# Mutating a minibinder against a bacterial DUF3368 protein

The target was a bacterial DUF3368 domain-containing protein, possibly just one domain of it.

Target sequence: MSVISNTTVISNFASIGQLDVLRQLFGSLAISTEVYHEIEVGLEEGYRFYEGIDQVMSPFSSDGWIQLTSMTDDQELRSFHEMPARLHRGESSCLAIARHRNWLLLTDDRNARQEAMRQGIRVSGSIGCLVLAVDQGISSLSEANIWLDEMIKQGYHSPVTDLTPLIQPR

Its binding site was largely helical, mixing acidic side chains with exposed hydrophobic ones, and also took in a short strand and nearby loops. The binder was an 86-residue minibinder that met this surface mainly through its first and third helices.

Starting binder: NKALEAFIKLLYAFYVTMKRESKEIEALIENNPEAKKEFKEAKAELYDMAFKIAEKFADSLESENKKEYLYEYIKFAKELVAKQRQ

Modelled complex:
């Protein structure tokens, strides 16, 4: 299953130094060129948790597991330009790509999630990734709850503060 | 399609390489004002050449949607380079 993410999920995991969890979950992850532009702007504004992200990105690193992806189909470009004005370019590009390629979208942005649901695009977020990490044995429940708390302290507006009710016994 | 995606990836690779290699070169010539001036000018010329090539490629595209998309990208890239003030 191919997976594309906007900046919200990536920033949550990067802000706590756990970006590699996404690699362990998905093997590879796409971001759009528009999302990469947002990351570069963030680096210029002093958001240091993005430092070194090019070292894990293809084509910038031979070992890159985050794949830079562009809208190159007219259907994708048309969808991109028709997105609601409340969506930023990074969100709109990820939605357009996910729609036309039938990919999973990772986003925590409420507007992007609402649009994904309206269009029938499969969507998950940071909570879904944390739950999956516990389910797959990448982390313990206790460790994932610590990560969630750290994300919240870094500014993540989480719908929950405890992952326990969302976890099924292995 | 594949050609447009490959070209966009090439432009991003060029930008990242320029940014990374420029930091290394600037450290090596930190105490040489003439070398710093010449490197700054050479850097600006390389970016200008890359943007001109990108614009020529955009002008060759038959799809107006793809042409507009690439020009929007070129505009953002020019703004990023201008902000670095290097």
């Amino acid at each position: 299953m191919s997976v594309i993410s906007n900046t919200t999920v990536i920033s949550n995991f990067a802000s706590i130094g756990q970006l590699d969890v996404l690699r362990q979950l998905f093997g590879s992850l796409a971001i759009s060129t528009e999302v990469y532009h947002e990351i570069e702007v963030g680096l210029e504004e002093g958001y240091r948790f993005y430092e070194g992200i090019d070292q894990v990105m293809s084509p910038f690193s031979s070992d890159g597991w985050i794949q830079l992806t562009s809208m190159t189909d007219d259907q994708e470009l048309r969808s991109f330009h028709e997105m609601p004005a409340r969506l930023h370019r990074g969100e709109s590009s990820c939605l357009a790509i996910a729609r036309h390629r039938n990919w999973l979208l990772l986003t925590d942005d409420r507007n992007a999630r609402q649009e994904a649901m309206r269009q029938g695009i499969r969507v998950s977020g940071s909570i879904g990734c944390l739950v999956l990490a516990v389910d797959q044995g990448i982390s313990s429940l206790s460790e994932a709850n610590i990560w969630l708390d750290e994300m919240i302290k870094q500014g993540y507006h989480s719908p929950v503060t405890d992952l326990t009710p969302l976890i099924q016994p292995r | 399609n594949k050609a447009l995606e490959a070209f966009i990836k090439l432009l991003y690779a060029f930008y990242v390489t320029m940014k990374r290699e420029s930091k290394e070169i600037e450290a090596l010539i930190e105490n040489n004002p003439e070398a710093k001036k010449e490197f700054k000018e050479a850097k600006a010329e390389l970016y200008d050449m890359a943007f001109k090539i990108a614009e020529k490629f955009a002008d060759s595209l038959e799809s107006e949607n793809k042409k507009e998309y690439l020009y929007e990208y070129i505009k953002f890239a020019k703004e990023l380079v201008a902000k670095q003030r290097q």

All structures and binding effects here are model predictions, and experiments might tell a different story. Each trial was compared with the reference, the best design up to that point.

## Trial 1: Lys13 and Ala84

With lysine in place of Ala13 and alanine in place of Gln84, predicted binding was unchanged. Lysine lay against target Phe60, as alanine had. Gln84 had only grazed target Glu44, so shortening it gave up little.

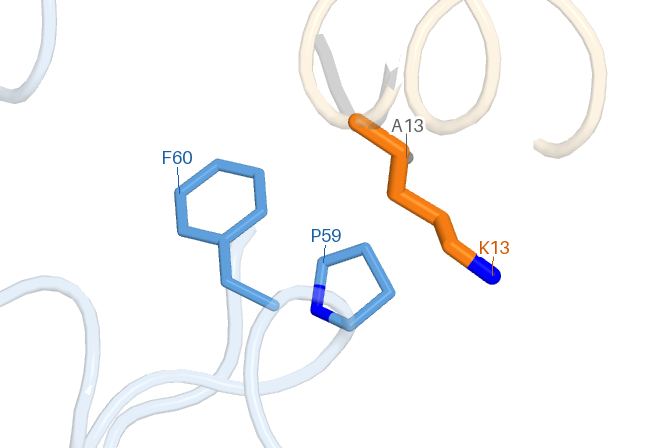
Lysine in place of Ala13 near Pro59 and Phe60, with the old side chain gray, the new one orange and target residues blue. Throughout, dashed lines are the polar contacts of just the one model drawn; a bond that most other predictions lack is treated as absent in the text.

## Trial 2: Met1

Methionine in place of Asn1 left predicted affinity about the same. A backbone hydrogen bond to target Thr72 gave way to a glancing contact. Elsewhere, the binder gained hydrogen bonds to the target backbone but lost contacts with target His37, perhaps an even trade.

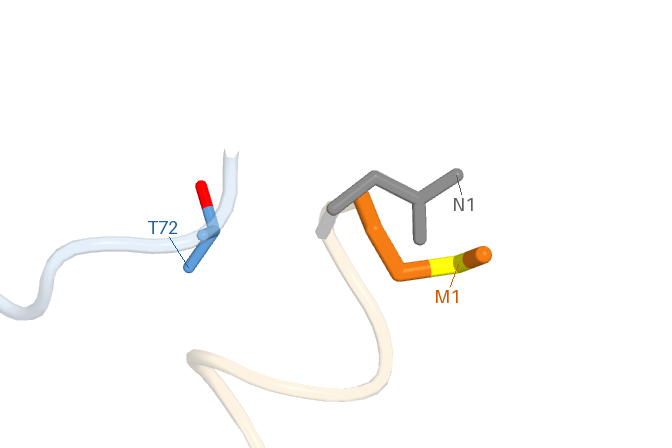
Methionine in place of Asn1, beside target Thr72.

## Trial 3: Phe12 and Lys16

Phenylalanine in place of Tyr12, together with lysine in place of Val16, made no real difference to predicted binding. Without its hydroxyl, the ring lost hydrogen bonds to target Thr33 and His37 but kept most of its packing. Lys16 gave up valine's contact with target Phe60 and formed salt bridges with target Glu40 and Asp54, which may have compensated.

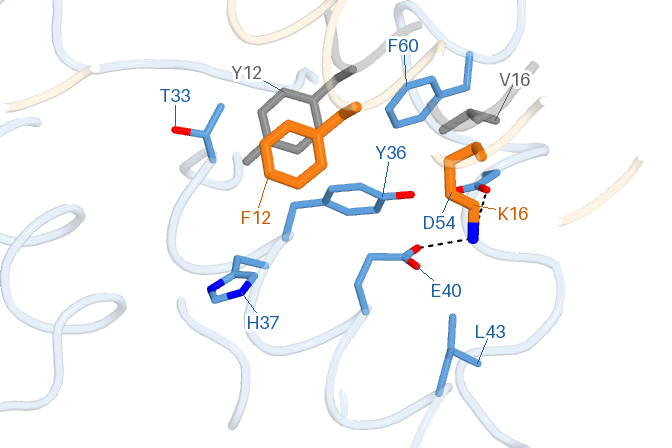
Phenylalanine in place of Tyr12 and lysine in place of Val16, with target Thr33, Tyr36, His37, Glu40, Asp54 and Phe60.

## Trial 4: Thr13 and Leu65

Predicted affinity was higher with threonine in place of Ala13 and leucine in place of Asn65. On the third helix, asparagine had rested against target Leu77, whereas leucine covered both Leu77 and Asp74, plausibly a better match for that partly hydrophobic patch. Thr13 only brushed target Pro59 and Phe60, while binder Arg20 gained a hydrogen bond to the Phe60 backbone. Neither mutation was tested alone, and both entered the new reference.

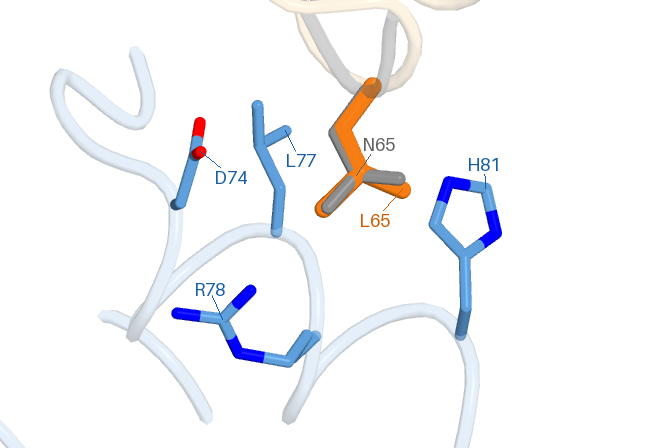
Leucine in place of Asn65, among target Asp74, Leu77, Arg78 and His81.

## Trial 5: Gln9

Glutamine in place of Lys9 did not shift predicted binding. It kept lysine's contact with target Pro59 and hydrogen-bonded to the backbone of target Leu68, though binder Arg20 lost its backbone bond. A positive charge seemed unnecessary at position 9.

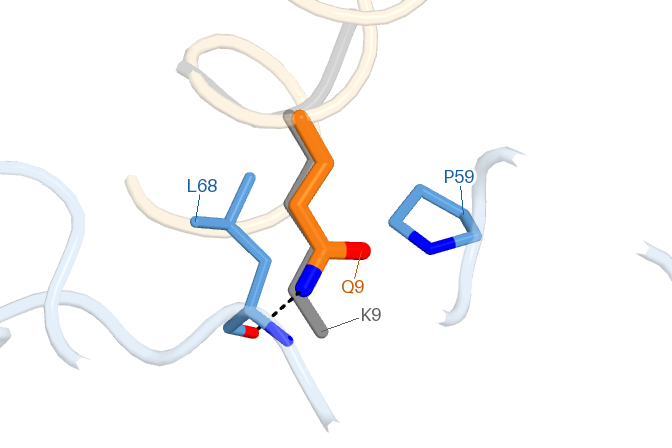
Glutamine in place of Lys9, near target Pro59 and Leu68.

## Trial 6: Ala9 and Leu76

With alanine in place of Lys9 and leucine in place of Phe76, predicted affinity held level. Alanine hardly reached target Pro59 and Leu68. Leu76 leaned on target Arg89, where phenylalanine had met His37, and binder Leu80 picked up target His37 and Val41, possibly offsetting the losses.

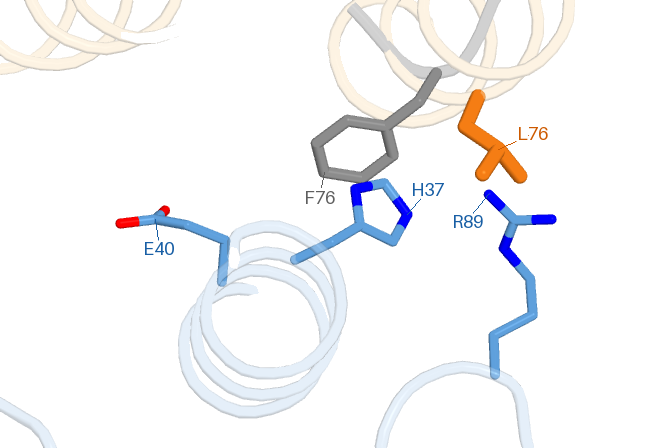
Leucine in place of Phe76, with target His37, Glu40 and Arg89.

## Trial 7: Asn66

Predicted binding was unchanged by asparagine in place of Lys66. The shorter side chain only skimmed target Asp74 and Leu77, where lysine had rested on Leu77. Among other shifts, binder Ser63 lost its hydrogen bond to Asp74, and binder Lys19 gained a salt bridge with target Glu44.

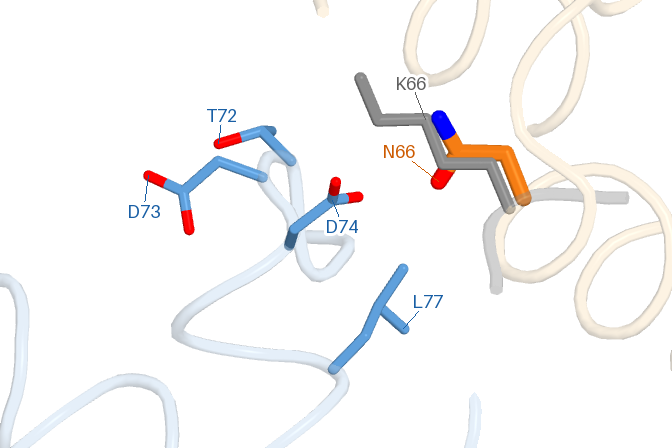
Asparagine in place of Lys66, near target Thr72, Asp73, Asp74 and Leu77.

## Trial 8: Ser72 and Met76

Serine in place of Glu72 and methionine in place of Phe76 gave much the same predicted affinity. The salt bridge to target Arg89 became a hydrogen bond, while methionine kept phenylalanine's contact with target His37 and also reached Arg89. A loss at one position could have masked a gain at the other.

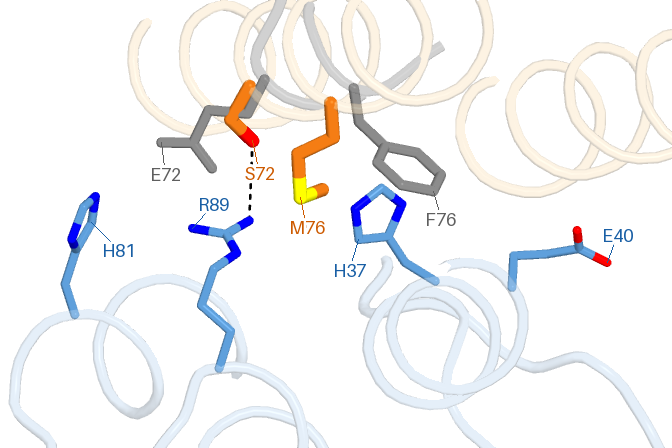
Methionine in place of Phe76 and serine in place of Glu72, with target His37, Glu40, His81 and Arg89.

## Trial 9: Arg66 and Gln72

Arginine in place of Lys66, paired with glutamine in place of Glu72, left predicted binding where it was. Arg66 formed a salt bridge with target Asp74, while the one to target Arg89 again became a hydrogen bond. Binder positions 65 and 66 both lost their packing on target Leu77, so the new charge pair came with trade-offs.

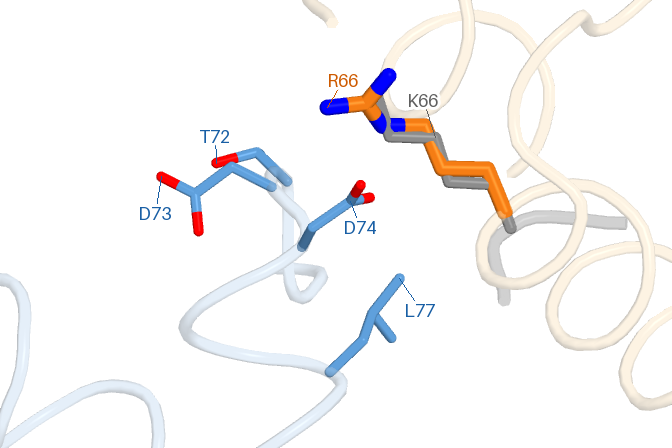
Arginine in place of Lys66, beside target Thr72, Asp73, Asp74 and Leu77.

## Trial 10: Phe12 and Asp65

With phenylalanine in place of Tyr12 and aspartate in place of Leu65, predicted binding was reduced. The ring kept tyrosine's contacts with target Thr33, Tyr36, Phe60 and Leu68. Aspartate, however, lost leucine's packing and put a negative charge near target Asp74, which also lost its hydrogen bond to binder Ser63. Repulsion was a likely explanation, although the mutations were not separated. The reference stayed as it was.

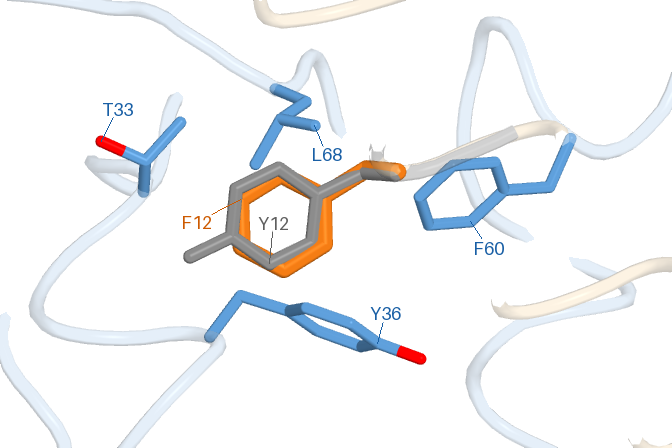
Phenylalanine in place of Tyr12, among target Thr33, Tyr36, Phe60 and Leu68.

## Trial 11: Tyr9 and Arg13

Tyrosine in place of Lys9 and arginine in place of Thr13 lowered predicted affinity. Tyrosine kept the contact with target Pro59 but not Leu68, and arginine exchanged threonine's light touch for a hydrogen bond to the Pro59 backbone. Farther away, binder Leu65 slipped off target Leu77. These contacts did not clearly explain the decline, and the pair was dropped.

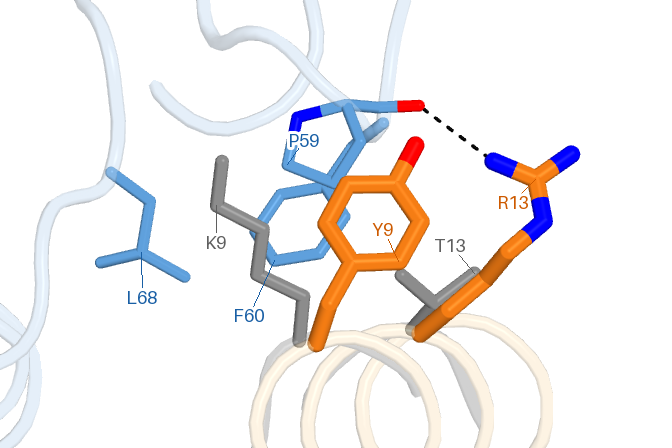
Tyrosine in place of Lys9 and arginine in place of Thr13, near target Pro59, Phe60 and Leu68.

## Trial 12: Lys13 and Asn20

Predicted affinity was lower with lysine in place of Thr13 and asparagine in place of Arg20. Arginine had formed a salt bridge with target Asp54 and a hydrogen bond to the backbone of target Phe60. The shorter, neutral asparagine managed only a hydrogen bond to Asp54. Lys13 lay against Phe60, as when it was tolerated in trial 1, which cast suspicion on position 20.

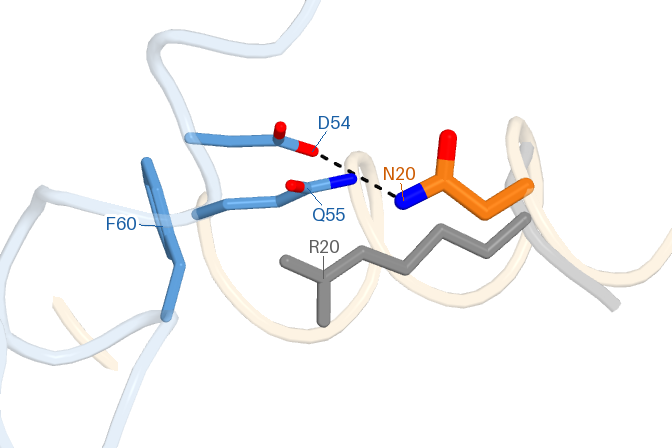
Asparagine in place of Arg20, with target Asp54, Gln55 and Phe60.

## Trial 13: Phe13 and Ser20

Phenylalanine in place of Thr13, combined with serine in place of Arg20, reduced predicted binding. The new ring settled against target Phe60, but serine made no lasting contact with the target. The added aromatic packing apparently could not make up for arginine's charge and reach.

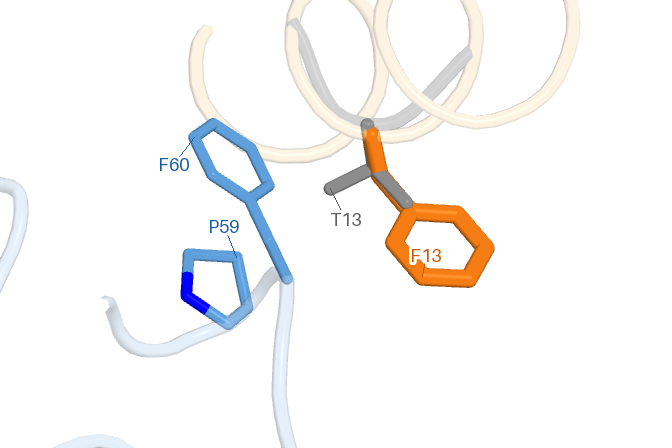
Phenylalanine in place of Thr13, beside target Pro59 and Phe60.

## Trial 14: Thr5 and Thr20

With threonine in place of both Glu5 and Arg20, predicted affinity fell. Thr5 hydrogen-bonded to target Thr72 but lost glutamate's bond to the backbone of target Ser70. Thr20 found no steady partner, though binder Lys19 took over the salt bridge to target Asp54. Every replacement of Arg20 had now accompanied a decline, suggesting that it mattered, although none was made alone. The reference kept its arginine.

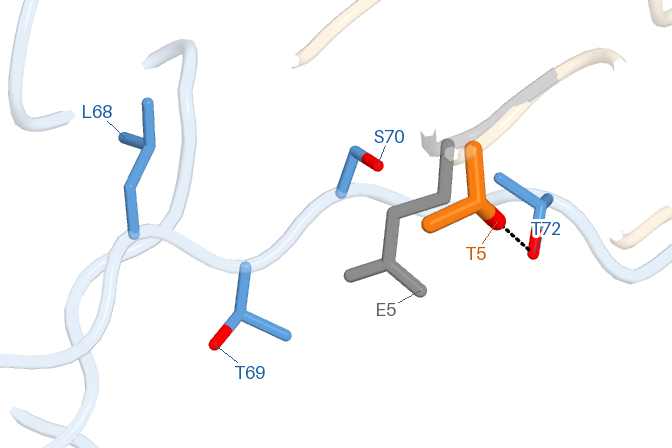
Threonine in place of Glu5, near target Leu68, Thr69, Ser70 and Thr72.

## Trial 15: Glu4 and Met76

Glutamate in place of Leu4 and methionine in place of Phe76 improved predicted binding by a large margin. Leucine had scarcely met target Met71, whereas glutamate rested on target Thr72. Methionine extended phenylalanine's contact with target His37 to Thr33 and Glu34, perhaps because a flexible chain could follow that helix more closely.

Contacts shifted elsewhere too, with binder Glu5 and Arg20 gaining hydrogen bonds and binder Ser63 and Tyr69 losing them. Met76 had brought no gain alongside Ser72 in trial 8, so any benefit seemed to depend on its surroundings. Both mutations were carried into the reference.

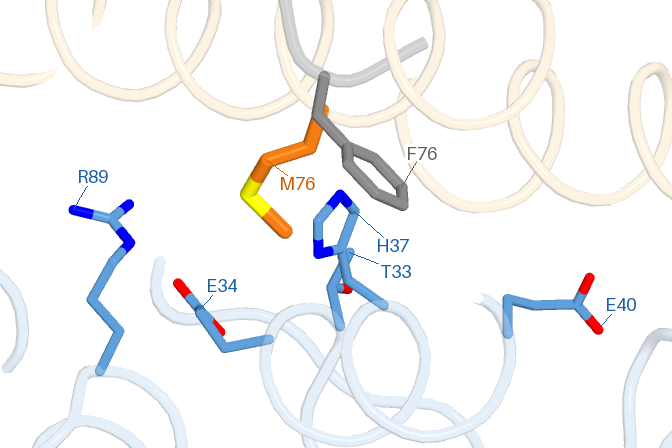
Methionine in place of Phe76, with target Thr33, Glu34, His37, Glu40 and Arg89.

## Trial 16: Asn73

Predicted affinity was higher with asparagine in place of Tyr73. Tyrosine had lain against target Thr33, Glu34 and Ser70, hydrogen-bonding to Glu34 and the Met71 backbone. Asparagine simply hydrogen-bonded to Thr33. Despite some losses elsewhere, binder Tyr69 gained a bond to Thr33, Ser63 regained target Asp74, and Tyr12 returned to target Leu68. Removing the bulky ring may have let the binder seat better, and this design became the reference.

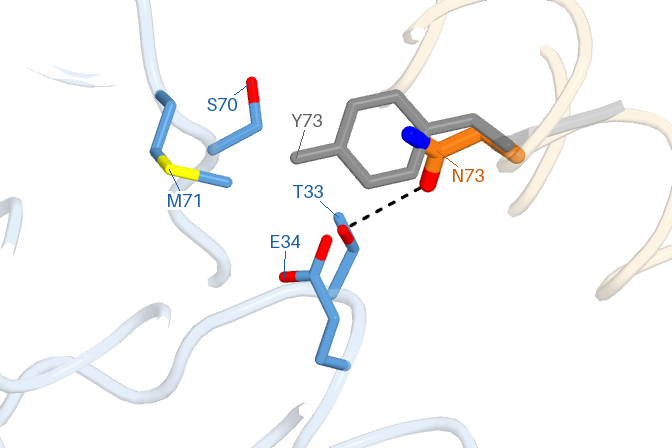
Asparagine in place of Tyr73, among target Thr33, Glu34, Ser70 and Met71.

## Trial 17: Leu4 and Arg83

Leucine in place of Glu4 and arginine in place of Lys83 left predicted binding unchanged. By now Glu4 had no steady target contact, and leucine only grazed target Met71 and Thr72. Arginine lay against target Val41 and Glu44, just as lysine had. The harmless return to leucine hinted that Met76 had mattered more in trial 15, without proving it.

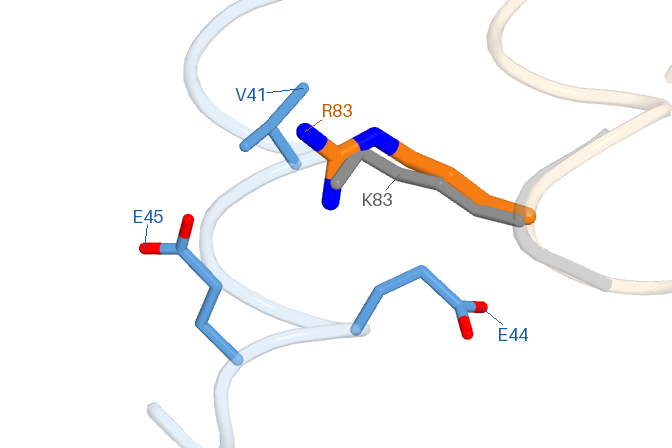
Arginine in place of Lys83, beside target Val41, Glu44 and Glu45.

## The resulting design

The best design was the one from trial 16, carrying Glu4, Thr13, Leu65, Asn73 and Met76. Its predicted affinity was far higher than the starting binder's, and its interface was modelled with confidence.

Final binder: NKAEEAFIKLLYTFYVTMKRESKEIEALIENNPEAKKEFKEAKAELYDMAFKIAEKFADSLESELKKEYLYENIKMAKELVAKQRQ

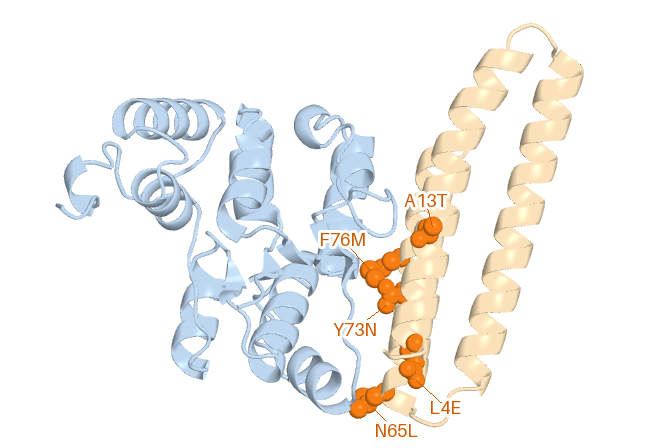
The final complex, with the target pale blue, the binder pale orange and side chains that differ from the start as orange spheres.

## What this target wants from a binder

On the binder's first helix, the predictions favored an aromatic ring at position 12, lying against target Thr33, Tyr36, Phe60 and Leu68, and a long, positive arginine at position 20, reaching target Asp54 and the Phe60 backbone. Binder Tyr15 and Lys19 engaged target Glu40, but were never mutated.

On the third helix, they favored hydrophobic leucine at position 65 over target Leu77, small polar asparagine at 73 beside target Thr33, and flexible methionine at 76 along target Glu34 and His37. Only Asn73 was shown to help on its own. Binder Tyr69, also untested, bridged target Thr33, Glu34 and Leu77. Binder positions 1, 4, 66, 72 and 83 tolerated the alternatives tried.

The predictions argued against an acidic side chain at binder position 65 next to target Asp74, a short neutral one at 20, tyrosine's bulk at 73, and the pairing of Tyr9 with Arg13.